Mutating a minibinder against a bacterial stress responsive protein

The starting design is an 83-residue helical minibinder that rests its third and fourth helices and its C-terminal tail against a stress responsive protein from bacteria. All structures and binding effects here are computed rather than measured, and may be mistaken.

Target sequence: MIVHVVLFTFSERADAEEARARLLTMSGKIPGLVSVEAGLDVTRSARSYDLALITRHTSKEALDAYQTHPVHVEVATFIRERMTGAAAVDFEAEAQS

Starting design: GLSEEEKELIKALNIAEILIDFVKKNGEESIKDKELDKALIKAAAPIMYFAYNLGDYKFSEENKARLAKAKKFFTKFLKDNRI

Computed backbone of the complex, before any changes:
Amino acid sequence: MIVHVVLFTFSERADAEEARARLLTMSGKIPGLVSVEAGLDVTRSARSYDLALITRHTSKEALDAYQTHPVHVEVATFIRERMTGAAAVDFEAEAQS
Amino acid sequence: GLSEEEKELIKALNIAEILIDFVKKNGEESIKDKELDKALIKAAAPIMYFAYNLGDYKFSEENKARLAKAKKFFTKFLKDNRI
């Protein structure tokens, strides 16, 4: 199981909310994508990002396929056009079933 | 005449090839420019769409070859700039 974590910043809060909504639409549409979780930051401190994404993938190959899948690329296009920054971590975790 | 789908593919390829040529001439460090990055991801969307759904279309061998080259470039770009 691969866990893909991305943190985003945006100039406009409305863009972060729209990004969250679009990310959640990917659920069930991409082979090997186990789960999608996306949430807006609630602390709003100087160190805070605006939006977090957590996805789970059956394998590294599934994560690679997710990155290029047209459903994801459409969402990624919306986000990349509007985000001001991002950071990511990908790690191997124990299967959750 | 060409199908509407192949006309759309040609439009996407024309844009993608200009951007890909620019990156090749100026080096991969040029991608750090925010405006070029935005243009590249926007250009990638139709290319990856047509490549993933290629079996649904009847495109000329020439345009299929162009699509395969663009797909190769954007596959690397998308993996290197993960979201």

The binder's third helix runs along the target from Thr68 to Glu81, and its fourth covers target Asp64 and Thr68. At the tail, binder Ile83 nestles among target Phe8, Ala76, Arg80 and Met83, and its backbone hydrogen-bonds to target His4, Gln67 and His72. Each step mutates the running best, initially this design, and only predicted improvements carry forward.

The first step pairs M48F with N81F. Binder Met48 touches target Thr68 and Val73, and binder Asn81 makes a backbone hydrogen bond to target Arg80. The variant is predicted to bind less strongly than the running best. No reliable pose emerges, so the cause is unclear.

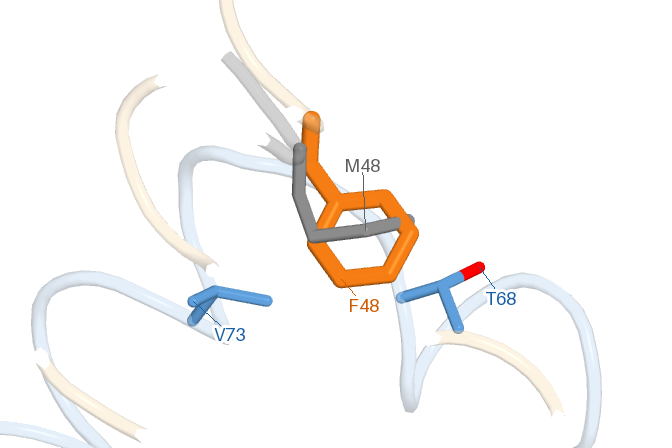
M48F near target Thr68 and Val73, with the old side chain gray, the new one orange and target residues blue. Only one of the repeated predictions is pictured each time, with dashes for its possible hydrogen bonds; the text follows the consensus of the predictions, so the two can differ.

Next come I41Q and R82K. Binder Ile41 lies against target Thr77 and Arg80, while binder Arg82 touches target Gln67 and pairs with Asp90. When you put both in, predicted affinity holds. The glutamine hydrogen-bonds to target Thr77, and the lysine loses the salt bridge and nears target Lys60. Gains and losses may cancel.

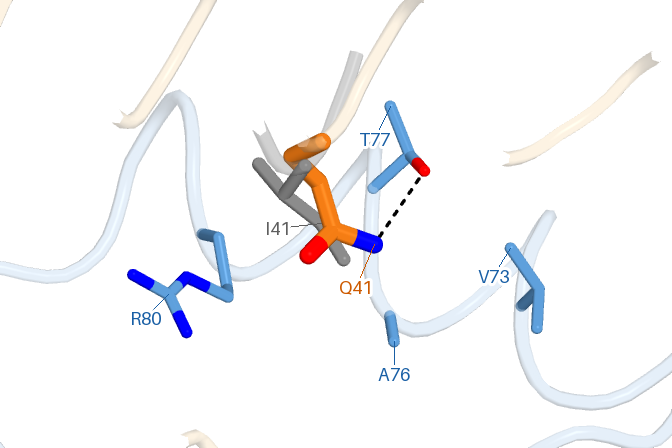
I41Q with target Val73, Ala76, Thr77 and Arg80.

D37W and F77E replace binder Asp37, which forms a salt bridge with target Arg80, and binder Phe77, which grazes it. They make the binder far inferior to the running best in predicted binding. The pose is uncertain, though putting a charge in place of phenylalanine might unsettle the binder's own packing.

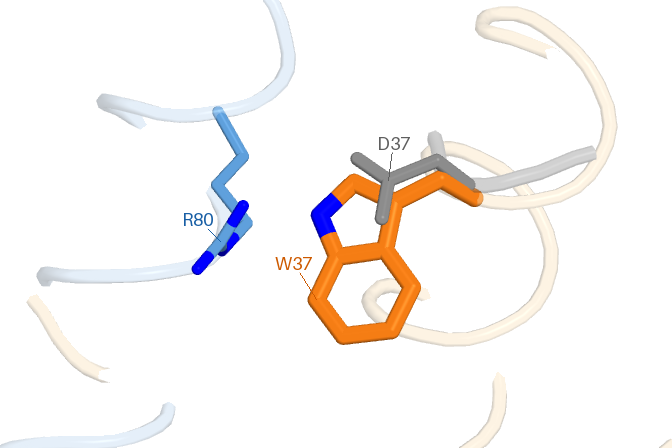
D37W beside target Arg80.

K38Y and A44V alter binder Lys38, against target Glu81, and binder Ala44, just within reach of target Val73. Afterward, the binder is expected to hold on more loosely than the running best does. With no trustworthy pose, crowding by the bulkier side chains is only a guess.

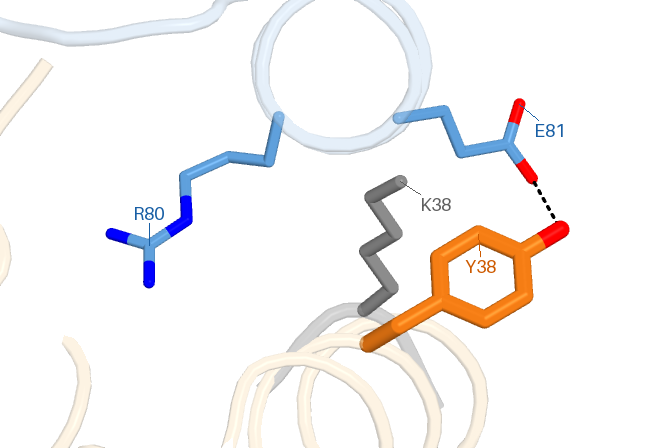
K38Y with target Arg80 and Glu81.

A45L enlarges an alanine that skims target Val73, Glu74 and Thr77, while R82E reverses the charge facing target Asp90. In this model, they leave the binder no better or worse at binding. The leucine settles against target Pro70, Val73 and Glu74, perhaps offsetting repulsion between the glutamate and Asp90.

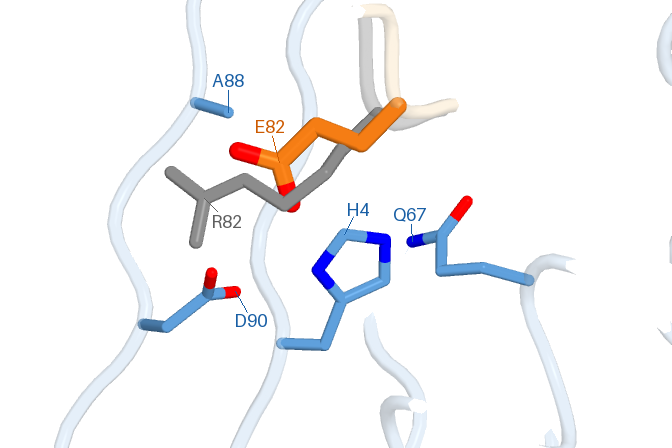
R82E with target His4, Gln67, Ala88 and Asp90.

I41L and R82P revisit the isoleucine on target Thr77 and Arg80 and the arginine on target Gln67 and Asp90. This form is predicted to grip just as tightly. The leucine also reaches target Ala76, and the proline keeps only Gln67, suggesting that the Asp90 salt bridge is dispensable.

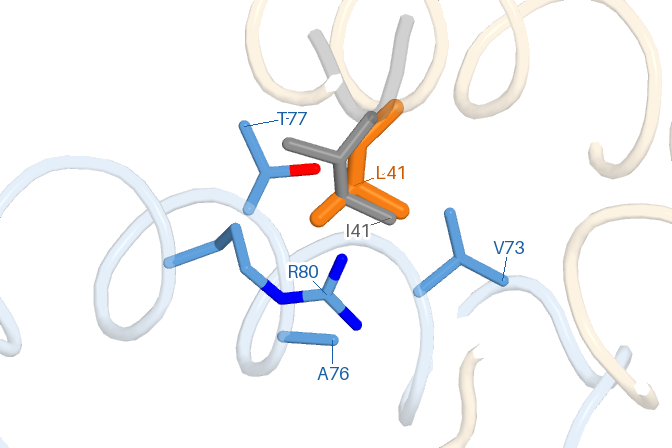
I41L with target Val73, Ala76, Thr77 and Arg80.

D37K reverses the charge paired with target Arg80, and Y52V shortens binder Tyr52, which covers target His69 and Pro70 and hydrogen-bonds to the histidine. It seems from the prediction that this variant binds less strongly than the running best. Its placement is unresolved, but repulsion and lost ring packing are both plausible.

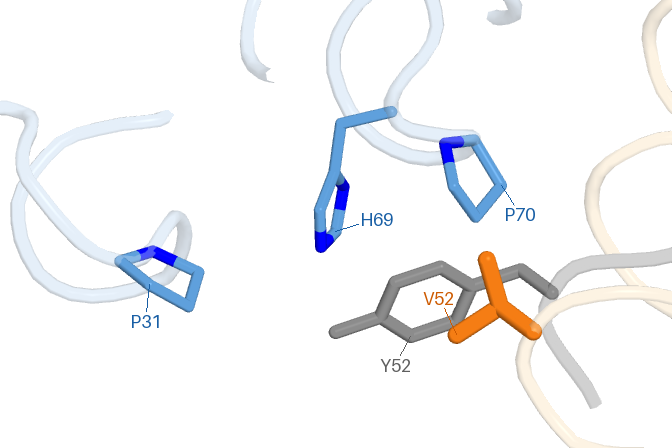
Y52V with target Pro31, His69 and Pro70.

K42R and K79R lengthen two lysines, the first brushing target Thr77 and Glu81, the second resting on target Asp64. When you put them in, predicted affinity rises. Binder Arg42 forms a salt bridge with target Glu81, and binder Arg79 hydrogen-bonds to the backbone of target Asp64. Arginine's reach and extra hydrogen-bond donors probably suit these sites. Both carry forward.

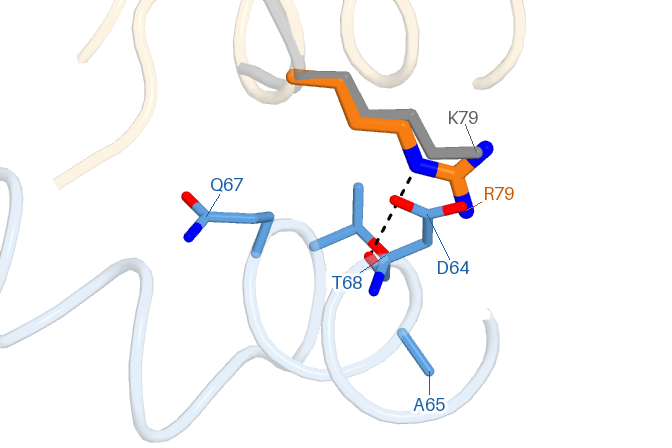
K79R with target Asp64, Ala65, Gln67 and Thr68.

K38E changes the lysine against target Glu81, and R79K restores lysine at target Asp64. The pair makes the binder inferior to the running best in computed binding. Both positions keep their neighbors, but the hydrogen bond to Asp64 goes and binder Arg42 no longer lies against Glu81. Bringing two acids together may also hurt.

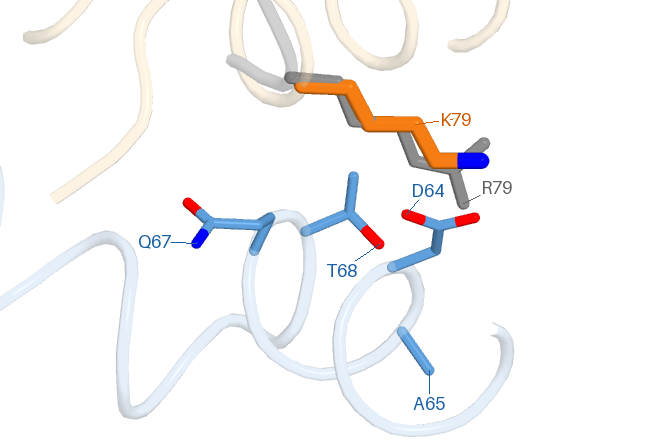
R79K with target Asp64, Ala65, Gln67 and Thr68.

Y52L and L78F change the tyrosine over target His69 and Pro70 and the leucine on target Thr68 and Val73. Afterward, the modelled binder holds on much more loosely than the running best does. No dependable pose results, though leucine's inability to replace the tyrosine's hydrogen bond may contribute.

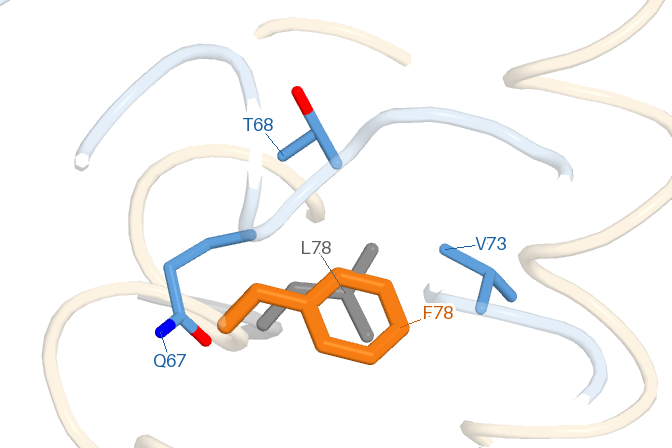
L78F with target Gln67, Thr68 and Val73.

I41K, at the contact with target Thr77 and Arg80, now accompanies Y52L at target His69 and Pro70. In this model, they appear to leave the binder far worse at binding. The contacts cannot be read, but repulsion from Arg80 could compound the loss of the ring.

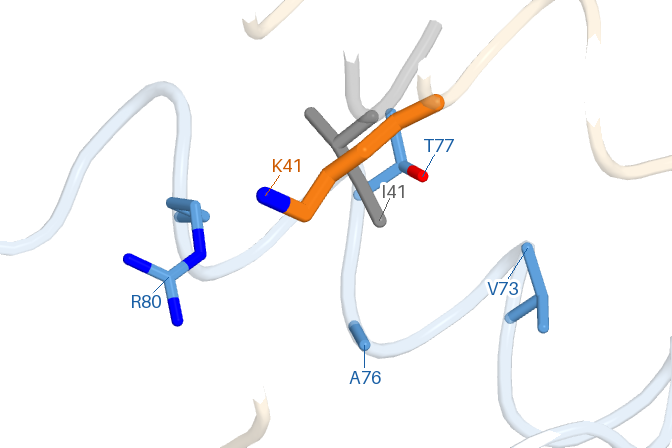
I41K with target Val73, Ala76, Thr77 and Arg80.

M48F and R79K replace the methionine on target Thr68 and Val73 and the arginine bonded to target Asp64. This form is predicted to grip less tightly. The phenylalanine keeps both neighbors, while the lysine scarcely reaches Asp64. Each mutation has appeared in a poorer pair before, so either could be responsible.

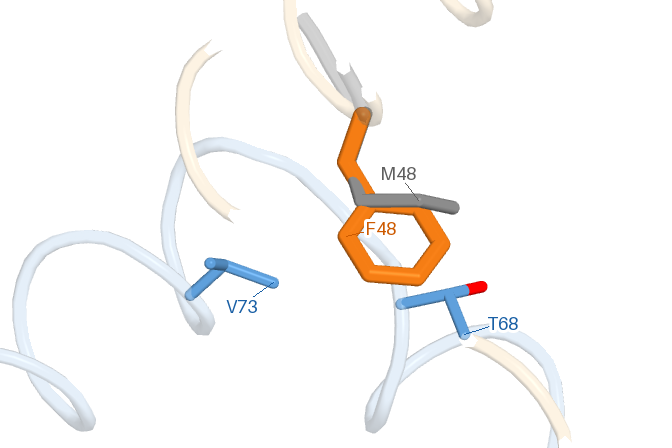
M48F with target Thr68 and Val73.

K34Q changes a lysine at the fringe of target Met83 and Thr84, and Y52V removes the ring over target His69 and Pro70. The variant seems, by prediction, to bind much less strongly than the running best. Its pose is uncertain, but the lysine touches so little that suspicion falls on losing the tyrosine.

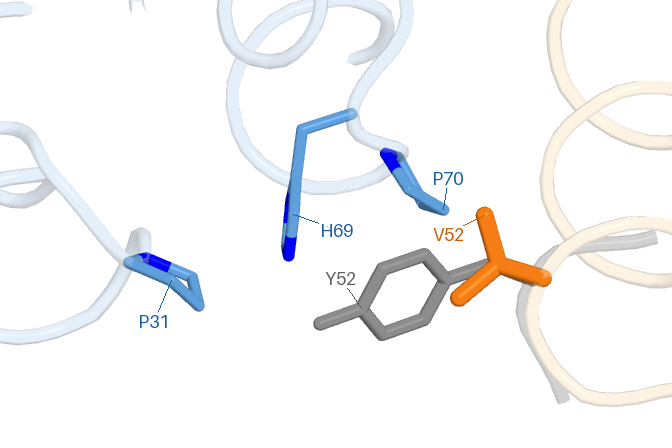
Y52V with target Pro31, His69 and Pro70.

I41Y and R82P replace the isoleucine on target Thr77 and Arg80 and the arginine on target Gln67 and Asp90. When you put them in, predicted affinity rises. Binder Tyr41 lies on target Ala76 and Arg80, and binder Pro82 gains a backbone hydrogen bond to Arg80, though some contacts elsewhere lapse. The broad ring may fit better and the proline may steady the tail. Both carry forward.

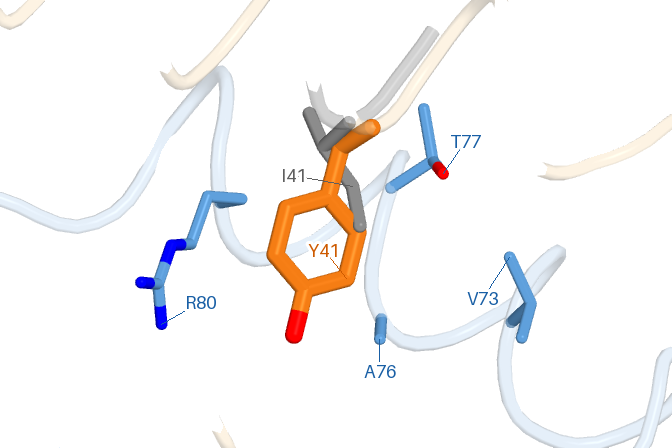
I41Y with target Val73, Ala76, Thr77 and Arg80.

K38E and A44M change the lysine on target Glu81 and the alanine skimming target Val73. They make the binder far inferior to the running best in predicted binding. No pose is reliable, but repulsion between acids and crowding near Val73 would both fit earlier steps.

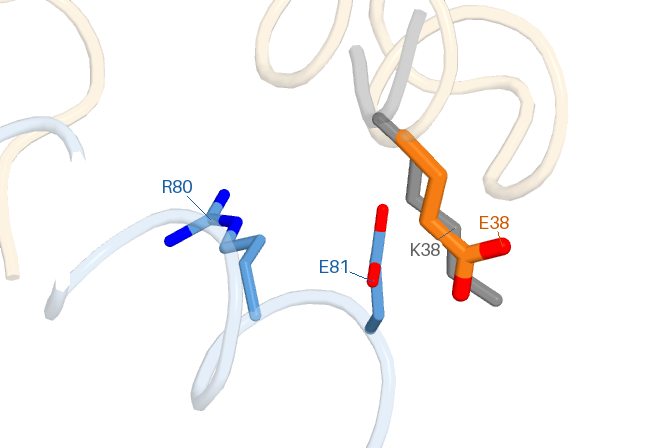
K38E with target Arg80 and Glu81.

Y52K and I83H replace the tyrosine on target His69 and Pro70 and the isoleucine among target Phe8, Ala76, Ile79 and Arg80. Afterward, the binder is expected to hold on far more loosely than the running best does. Both keep their packing partners and the histidine hydrogen-bonds to Arg80, but the bond to His69 vanishes. These more polar side chains may suit the surfaces poorly despite touching them.

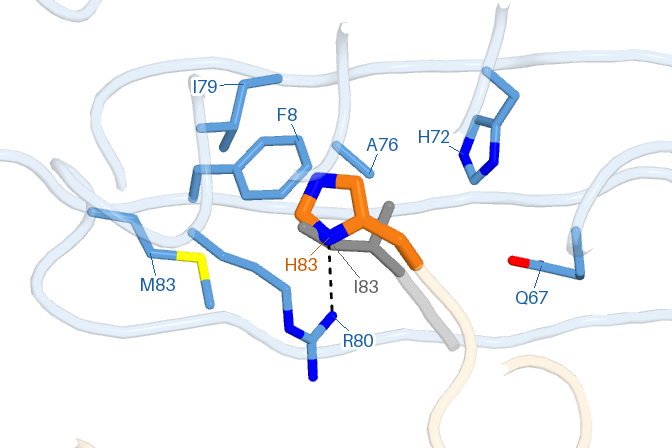
I83H with target Phe8, Gln67, His72, Ala76, Ile79, Arg80 and Met83.

D37M replaces the aspartate paired with target Arg80, and N53Y an asparagine with no lasting target contact. In this model, they leave the binder far better at binding. Binder Met37 lies against Arg80, and binder Tyr53 reaches target Pro70. Aromatic rings stack well on proline, and the added packing presumably outweighs the lost salt bridge, though neither mutation is tested alone. Both carry forward.

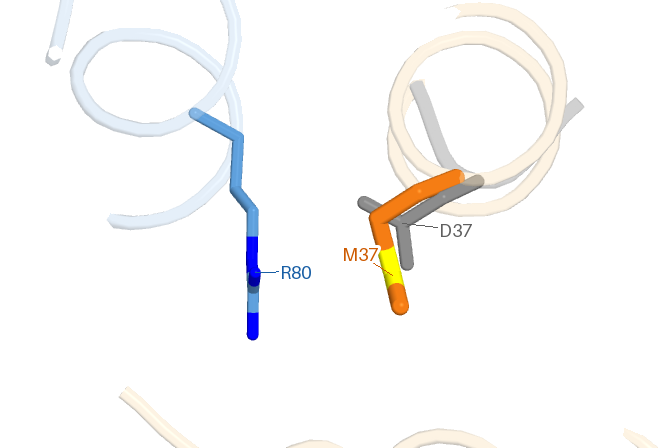
D37M beside target Arg80.

A44M and R79G change the alanine near target Val73 and the arginine now resting on target Asp64 and Thr68. This form is predicted to grip much less tightly. The methionine meets Val73, but the glycine makes no stable contact and binder Tyr53 leaves target Pro70. The added bulk may shift the third helix, while glycine may loosen the fourth.

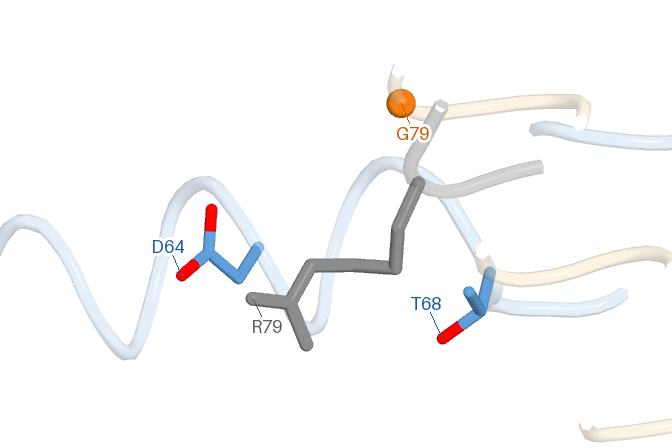
R79G with target Asp64 and Thr68.

The best design overall carries D37M, I41Y, K42R, N53Y, K79R and R82P. It has a confidently modelled interface and is predicted to bind far better than the start.

Final design: GLSEEEKELIKALNIAEILIDFVKKNGEESIKDKELMKALYRAAAPIMYFAYYLGDYKFSEENKARLAKAKKFFTKFLRDNPI

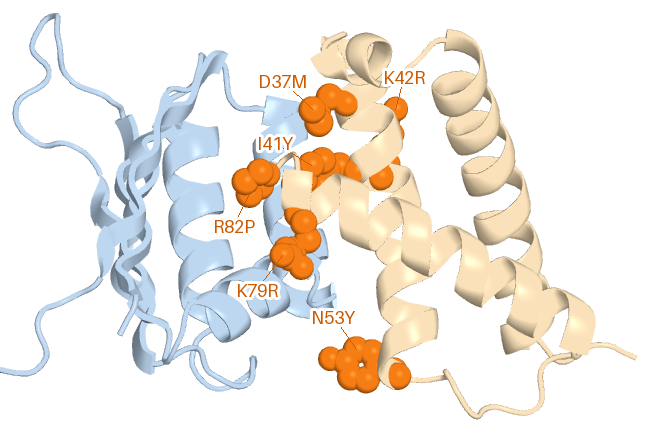
The final complex, with the target pale blue, the binder pale orange and side chains that differ from the start as orange spheres.

Against this target, the predictions favor broad aromatic and nonpolar packing, with positive charges at the acidic edges. On the binder, that means tyrosines at 52 and 53 over target His69 and Pro70, methionine at 37 and tyrosine at 41 around target Arg80, and Met48 and Leu78 on target Thr68. They favor arginines at binder positions 42 and 79, facing target Glu81 and Asp64, and a tail of Pro82 and Ile83 that offers backbone hydrogen bonds and a nonpolar side chain near target Phe8.

Because the mutations come in pairs, each preference is an inference. The most consistent warning is against replacing binder Tyr52. The predictions also disfavor variants with an acid at binder position 38, extra bulk at 44, phenylalanine at 48 or 78, glycine at 79 or histidine at 83.